The target is a cytoplasmic protein from Pseudomonadota, possibly a single domain of it.

Target sequence: MTSHHLAVEAQAFRTSKERQREDAMQRAALQILCGIDLESVLAARKDEKAAAIRRLERLIERERLKGTGGHWSYDLNRHIALKQAFDRIRATMSPA

Starting antibody Fv, with its heavy chain (HC) and light chain (LC) each numbered sequentially: VH: EVQLVESGGGLVQPGGSLRLSCAASGFISSSTITHWVRQAPGKGLEWVASISPILDATYYADSVKGRFTISADTSKNTAYLQMNSLRAEDTAVYYCARNSALYYLEYWGQGTLVTVSS VL: DIQMTQSPSSLSASVGDRVTITCRASQSIGNKLAWYQQKPGKAPKLLIYSASTLQSGVPSRFSGSRSGTDFTLTISSLQPEDFATYYCQQYKLFPWTFGQGTKVEIK

Predicted starting complex, target first:
């Protein structure tokens, strides 16, 4: 196994670990900051997903307004996590 | 490993335009925000602009609003800084930087020099 | 806008010295503070995030702490490779702002 091959495998492993870390942080942020269990919603029925989407829209808009106004309670991590959750749930509802 | 490479710097006259590019390689999250940070010779760091594709939002320092435009081409994993109406005080090394999941500036390019001089 | 006041602007120290650099935010930023090291002709390098968390690969002689809006970077035993300029930066609210920097020079 060449040095180049080992370096490529090591880089791929670090990239996979970064993805896992990001996903774990997203799930934790949703639960802690927003009270949303992403795994449960992703497995839920269509009507439950639609309700989650409506709730997320309100939370995202509220966070966006805090950011625009420079509000002390604004949190960029929360803002991104809400949008990530919104996009992931909506993707499971898209027509084929 | 994440690598960022800036390009497009050079010498330009006041009132001129220049377009900087920041090409990223390696894995970067879809939530990653790209930032431009500049440093005038012998001076400190100054945040210039940021773009978040996932939030569909751009942010600018007051010193560059209306003159600079940040954009991104996610298919090329590249961000751009279009700099118009350049002034002498825009002379700096321009770094692109990208956040990690916690949005501090974890990844930095090596910088590209912009000189605005008659 | 959140101002970051960093002190001192420069300091001279010998290898082995304990070095302390401070940064004060003009309003609450929680733990959304990072410390960067920059050597001449190089890009900044992240040392500490979330006020006190050491970035991977950064030596344990570096540490960060927070008390309210006051933040401290400490180098417990200065090494030859630590002579550089250090910046604090808040990432709580846009516009993101840096301290003016602290140049650490060999005595």
């Amino acid at each position: 196994m060449t040095s180049h091959h080992l370096a490529v495998e090591a880089q791929a492993f670090r990239t996979s670990k970064e993805r896992q870390r990001e996903d774990a942080m997203q799930r934790a942020a949703l639960q802690i900051l927003c009270g949303i269990d992403l795994e449960s919603v992703l497995a839920a029925r269509k009507d439950e997903k639609a309700a989650a989407i409506r709730r997320l829209e309100r939370l995202i808009e509220r966070e966006r307004l805090k950011g625009t106004g420079g509000h002390w309670s604004y949190d960029l991590n929360r803002h991104i996590a809400l949008k990530q959750a919104f996009d992931r749930i909506r993707a499971t509802m898209s027509p084929a | 490993e994440v690598q960022l490479v800036e390009s497009g710097g050079g010498l330009v006259q006041p009132g001129g335009s220049l377009r900087l590019s920041c090409a990223a390689s390696g894995f970067i999250s879809s939530s990653t925000i790209t930032h431009w940070v500049r440093q005038a010779p012998g001076k400190g760091l100054e945040w210039v602009a940021s773009i978040s594709p996932i939030l569909d939002a751009t942010y600018y320092a007051d010193s560059v609003k209306g003159r600079f435009t940040i954009s991104a081409d996610t298919s090329k994993n590249t961000a751009y800084l279009q700099m118009n109406s350049l002034r002498a005080e825009d002379t700096a090394v321009y770094y692109c930087a990208r956040n990690s999941a916690l949005y501090y500036l974890e990844y930095w390019g090596q910088g590209t020099l912009v000189t605005v001089s008659s | 806008d959140i101002q970051m006041t960093q002190s001192p602007s420069s300091l001279s120290a010998s290898v082995g010295d304990r070095v302390t650099i401070t940064c004060r935010a003009s309003q609450s930023i929680g733990n959304k503070l990072a410390w960067y090291q920059q050597k001449p002709g190089k890009a900044p390098k992240l040392l500490i995030y979330s006020a006190s968390t050491l970035q991977s690969g950064v030596p344990s002689r570096f540490s960060g702490s927070r008390s309210g809006t006051d933040f401290t970077l400490t180098i417990s035993s200065l090494q030859p490779e630590d002579f550089a300029t250090y910046y604090c930066q808040q990432y709580k609210l846009f516009p993101w702002t840096f301290g003016q920097g602290t140049k650490v020079e060999i005595k």

Every structure and outcome here reflects a prediction of the interface, not a laboratory measurement.

## Trial 1

Problem: Is the variant with HC I28T, Y103G and L105F and LC W96Y predicted to bind more strongly than the starting design? HC Y103, in CDR-H3, lies against target L76, N77 and I80. LC W96 grazes target L76, and the other two make no steady contact.

Solution: No, it is predicted to be weaker, and no reliable binding pose emerges. Glycine removes the side chain covering the target's L76 patch, a plausible but unisolated cause.

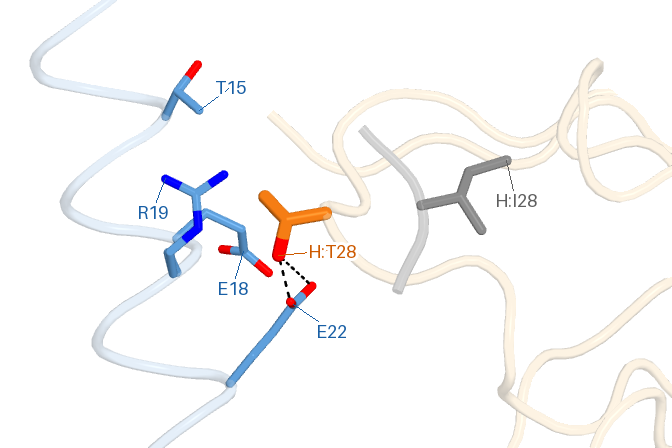
HC I28T near target T15, E18, R19 and E22, with the old side chain gray, the new one orange and target residues blue. In every panel, a dashed line is a polar contact in that particular model; the description keeps to bonds found in a majority of the models.

## Trial 2

Problem: HC A101F and L102Y: keep or toss? Both CDR-H3 residues rest on target M25.

Solution: Keep; predicted binding improves, and this becomes the parent. HC F101 still meets target M25, while HC Y102 brushes M25 and N77. A phenyl ring probably covers the nonpolar methionine better than alanine does, though either substitution may contribute.

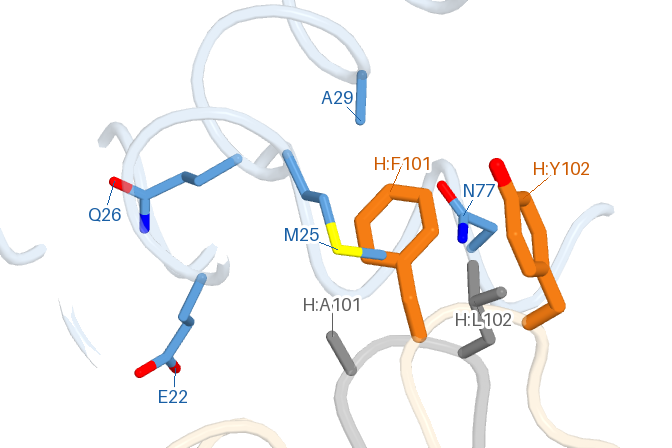
HC A101F and L102Y with target E22, M25, Q26, A29 and N77.

## Trial 3

Problem: Say whether HC F27M, S30R and I54M raise predicted binding. In CDR-H1, F27 lies along target E18, R19 and E22, and S30 grazes E22. In CDR-H2, I54 contacts target I80, K83 and Q84, with a backbone hydrogen bond to K83.

Solution: They don't; they lower it. HC M27 only skims the target helix, HC M54 loses the backbone bond, and HC R30 approaches target K83. Looser packing and repulsion between positive charges may both count.

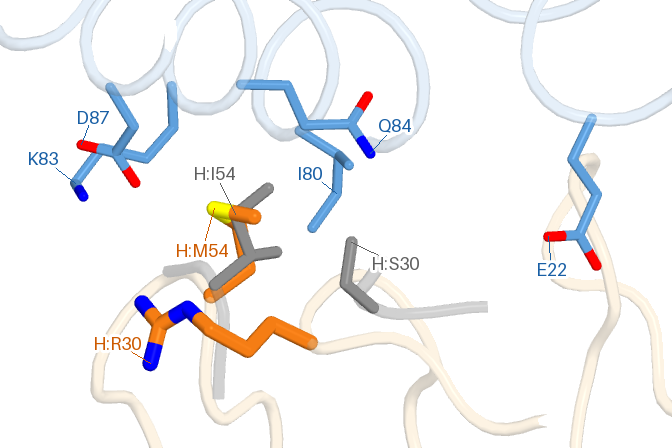
HC I54M and S30R with target E22, I80, K83, Q84 and D87.

## Trial 4

Problem: What's the likely effect of HC F27N, S31I and I54H? HC F27 covers target E18, R19 and E22, HC S31 grazes E22, I80 and Q84, and HC I54 sits against I80, K83 and Q84.

Solution: Likely a large loss in binding, with no dependable pose. Polar groups replace two hydrophobic side chains, which may undermine both contact patches.

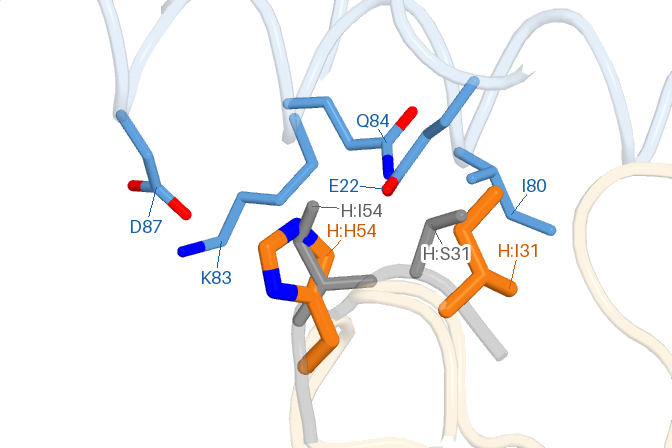
HC I54H and S31I with target E22, I80, K83, Q84 and D87.

## Trial 5

Problem: Do HC F27Y, S29N and F101H with LC L93I make a stronger predicted binder? HC F27 contacts target E18, R19 and E22, HC S29 hydrogen-bonds to E22, and HC F101 meets M25. LC L93, in CDR-L3, touches target G70 and Y74.

Solution: No, a much weaker one is predicted. HC H101 gains a hydrogen bond to target E22, but HC N29 disengages, HC Y27 loses R19 and LC I93 loses Y74. These losses may outweigh the new bond.

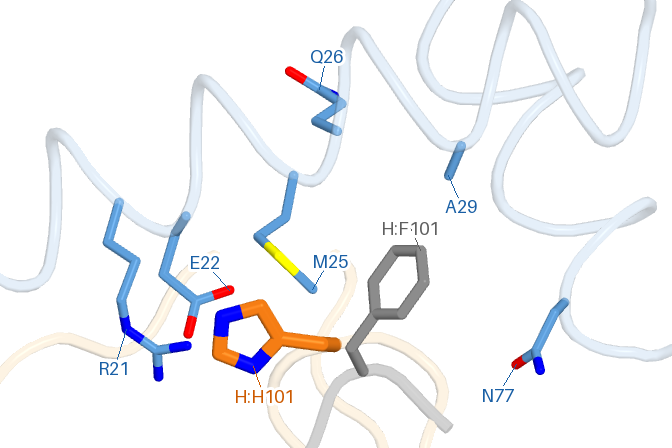
HC F101H with target R21, E22, M25, Q26, A29 and N77.

## Trial 6

Problem: HC I54V and L55Y: keep or toss? These CDR-H2 neighbors share target I80 and K83, with HC I54 also reaching Q84 and HC L55 reaching H79.

Solution: Toss; predicted binding worsens sharply, and the model finds no convincing pose. Shrinking one side chain while enlarging the next may spoil a close fit against this helix.

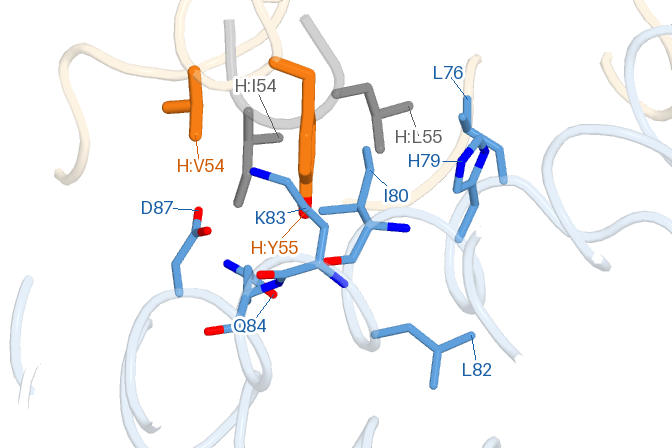
HC L55Y and I54V, laid onto the parent's pose, with target H79, I80, K83 and Q84.

## Trial 7

Problem: Say whether HC F27Y, S29Y and Y103T raise predicted binding. HC F27 lies along target E18, R19 and E22, HC S29 hydrogen-bonds to E22, and HC Y103 covers L76, N77 and I80.

Solution: They do, giving a new parent. HC Y27 adds target T15 and a hydrogen bond to E22, which HC Y29 leans against and HC S30 now also bonds to. HC T103 gives up target I80 but bonds to N77 through both side chain and backbone. Hydroxyls seem well suited to these polar partners, although F27Y also appeared in trial 5's loss and cannot take the credit alone.

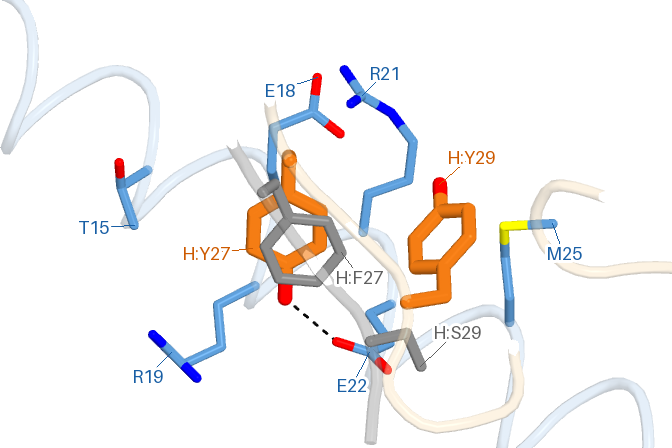
HC F27Y and S29Y with target T15, E18, R19, R21, E22 and M25.

## Trial 8

Problem: What's the likely effect of HC Y27R, S30R and S31P in CDR-H1? HC Y27 spans target T15, E18, R19 and E22, both it and HC S30 hydrogen-bond to E22, and HC S31 grazes E22, I80 and Q84.

Solution: Likely a large loss in binding. HC R27 sits near the like-charged target R19, HC R30 merely brushes Q26, and HC P31 makes no steady contact. Repulsion and the lost bonds to target E22 are plausible causes.

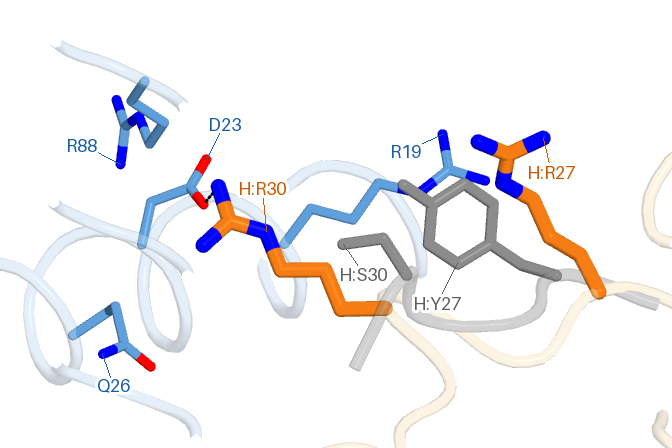
HC Y27R and S30R with target R19, D23, Q26 and R88, the parent laid onto the variant's pose.

## Trial 9

Problem: Is the HC Y29F and L55M variant a stronger predicted binder? HC Y29 rests on target E22, and HC L55 on H79, I80 and K83.

Solution: No, it is predicted to be far weaker. Both new side chains touch more of the target, HC F29 adding R21 and M25 and HC M55 adding L76. However, the antibody settles differently, losing HC I54's backbone bond to target K83 and LC L93's contact with G70. Local gains may come at the expense of the overall fit.

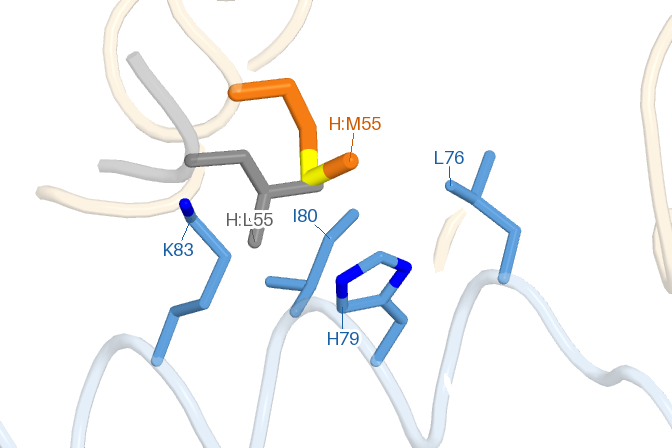
HC L55M with target L76, H79, I80 and K83.

## Trial 10

Problem: HC Y27F, S31N and F101A: keep or toss? HC Y27 lines the target helix from T15 to E22, HC S31 grazes E22, I80 and Q84, and HC F101 covers M25, Q26 and A29.

Solution: Toss; predicted binding falls steeply. HC F27 disengages, HC N31 and A101 make only glancing contacts, and HC S30 stops bonding to target E22. Removing the hydroxyl at 27 and the ring at 101 probably loosens the hold on this helix.

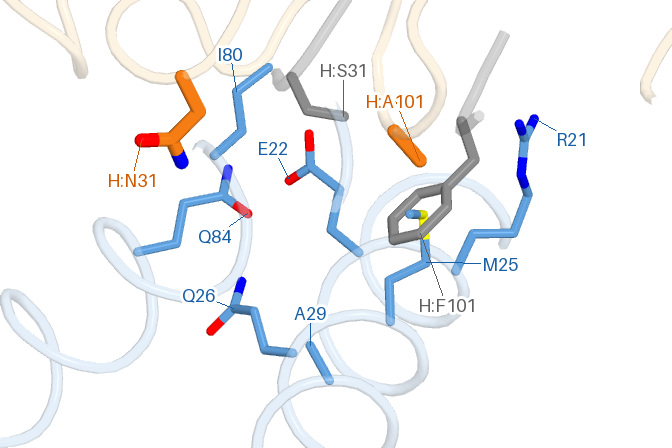
HC F101A and S31N with target R21, E22, M25, Q26, A29, I80 and Q84.

## Trial 11

Problem: Say whether HC Y29R and Y102W raise predicted binding. HC Y29 touches target E22, and HC Y102 touches N77.

Solution: They don't; they lower it. HC R29 forms a salt bridge with target E22 and HC W102 extends to A29 and L33, yet HC S30 loses its bonds to E22. The arginine may compete with that serine, but the contacts do not fully explain the decline.

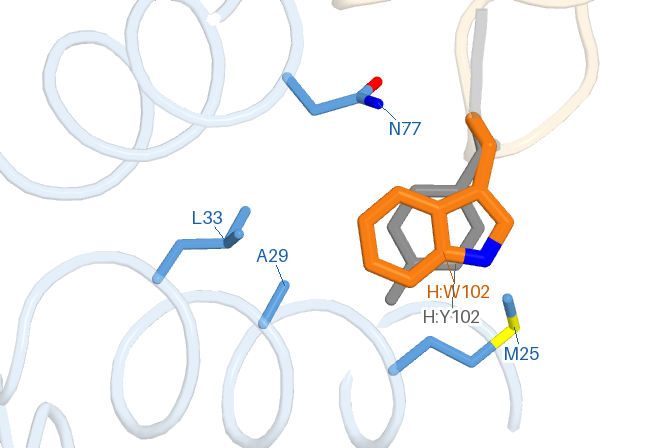
HC Y102W with target M25, A29, L33 and N77.

## Trial 12

Problem: What's the likely effect of HC I28T, S31T, I33L and S100G? In CDR-H1, S31 grazes target E22, I80 and Q84, and I33 contacts L76 and I80. HC I28 and S100 have no steady partners.

Solution: Likely a gain in binding, and this becomes the parent. HC T31 settles against target I80, perhaps through its added methyl group, while HC L33 makes lighter contact and HC Y102 gains target A29. HC T28 and G100 remain unengaged, so any help from them is presumably through loop shape.

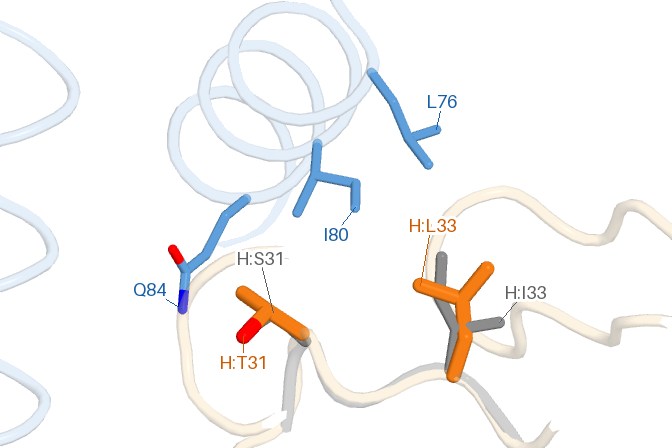
HC S31T and I33L with target L76, I80 and Q84.

## Trial 13

Problem: Do HC Y29P, I54V and Y102G make a stronger predicted binder? HC Y29 now hydrogen-bonds to target R21 and lies over E22 and M25. HC I54 contacts target I80, K83 and Q84, and HC Y102 contacts M25, A29 and N77.

Solution: No, the prediction is much weaker. HC P29 only brushes target E22, HC V54 retains just K83, and HC G102 loses contact. Neighboring HC F101 and T103 also lose interactions, suggesting that the smaller residues leave too much surface uncovered.

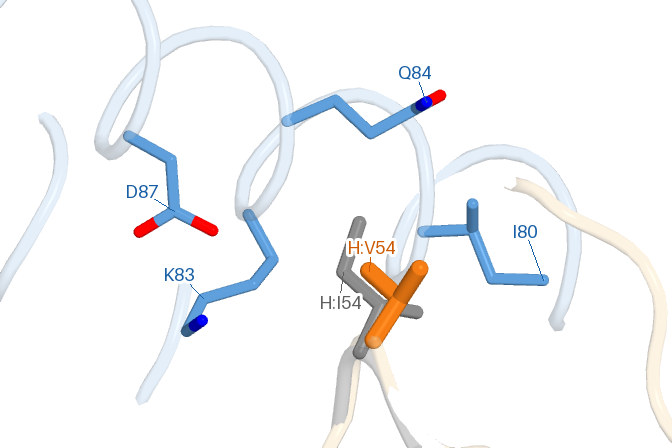
HC I54V with target I80, K83, Q84 and D87.

## Trial 14

Problem: HC Y27R and LC F94Y: keep or toss? HC Y27 lies along target T15, E18 and R19 and bonds to E22. LC F94, in CDR-L3, rests on target L76.

Solution: Toss; predicted binding worsens. LC Y94 keeps its contact, but HC R27 loses the tyrosine's interactions and approaches target R21. As in trial 8, the target's arginines probably disfavor a positive charge here.

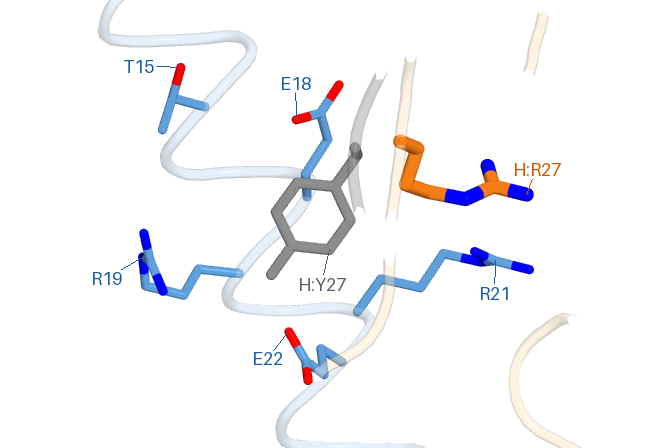
HC Y27R with target T15, E18, R19, R21 and E22.

## Trial 15

Problem: Say whether HC Y27F, Y29I, Y102L and T103L raise predicted binding. HC Y27, Y29 and T103 hydrogen-bond to target E22, R21 and N77 respectively, and HC Y102 contacts M25, A29 and N77.

Solution: They don't; they lower it greatly, and the antibody repositions. Both leucines still touch target N77, but HC F27 and I29 largely disengage, and HC S30 loses its bonds to E22 and Q84. Every substitution removes a hydroxyl, which likely suits this polar surface poorly.

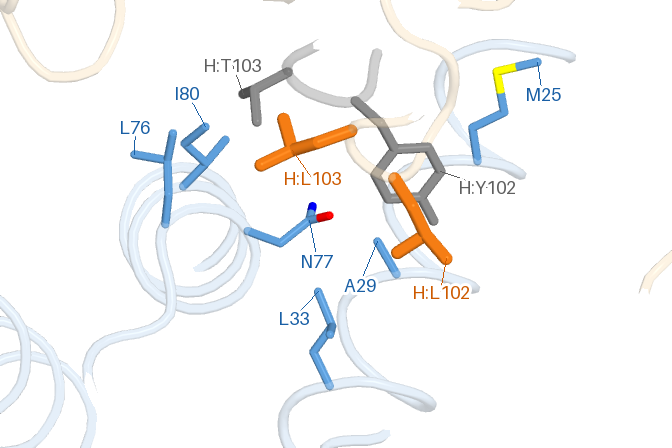
HC T103L and Y102L with target M25, A29, L33, L76, N77 and I80.

## Trial 16

Problem: What's the likely effect of HC Y27T, Y29R, Y102R and T103V? The three tyrosines cover the target helix from T15 to A29, while HC T103 touches L76 and bonds to N77.

Solution: Likely a loss in binding. HC T27 and R102 barely reach the target, and HC V103 keeps the backbone bond to N77 but lacks the side-chain one. HC R29 again pairs with target E22, apparently too little to offset the missing rings and hydrogen bonds.

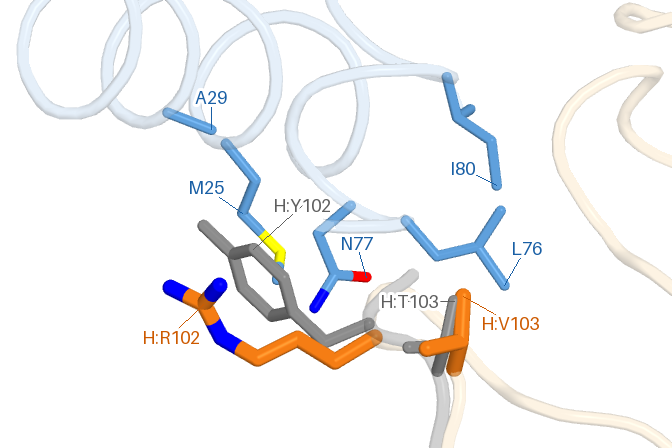
HC T103V and Y102R with target M25, A29, L76, N77 and I80.

## What the target wants

The best design is the trial 12 variant, which also carries the substitutions from trials 2 and 7. It has a confidently modelled interface and is predicted to bind far better than the start.

Final sequence: VH: EVQLVESGGGLVQPGGSLRLSCAASGYTYSTTLTHWVRQAPGKGLEWVASISPILDATYYADSVKGRFTISADTSKNTAYLQMNSLRAEDTAVYYCARNGFYTYLEYWGQGTLVTVSS VL: DIQMTQSPSSLSASVGDRVTITCRASQSIGNKLAWYQQKPGKAPKLLIYSASTLQSGVPSRFSGSRSGTDFTLTISSLQPEDFATYYCQQYKLFPWTFGQGTKVEIK

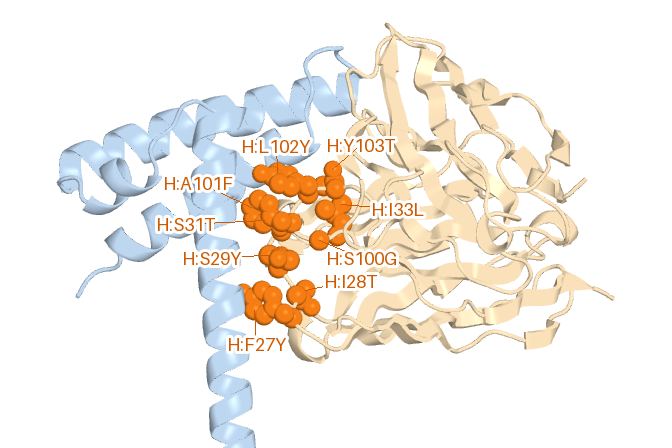
The final complex, with the target pale blue, the binder pale orange and side chains that differ from the start as orange spheres.

Because substitutions came in groups, individual preferences are inferences. Along the target helix from T15 to A29, the predictions favor aromatic rings and hydroxyls: HC Y27 and S30 bonding to E22, HC Y29 bonding to R21, and HC F101 and Y102 covering M25 and A29.

On the helix from L76 to Q84, they favor aliphatic HC I54 and L55 around I80 and K83, HC T31 against I80, and HC T103 bonding to N77. The unchanged LC completes the interface: K32 pairs with target D75, K92 bonds to the backbone of W72 and Y74, L93 touches G70 and Y74, and F94 meets L76.

The predictions argue against arginine in CDR-H1, where it either nears positive target residues or pairs with E22 while HC S30 loses bonding. They also disfavor removing the bonding hydroxyls, shrinking HC 101 or 102, and replacing HC I54 or L55, even when a new side chain touches more of the target.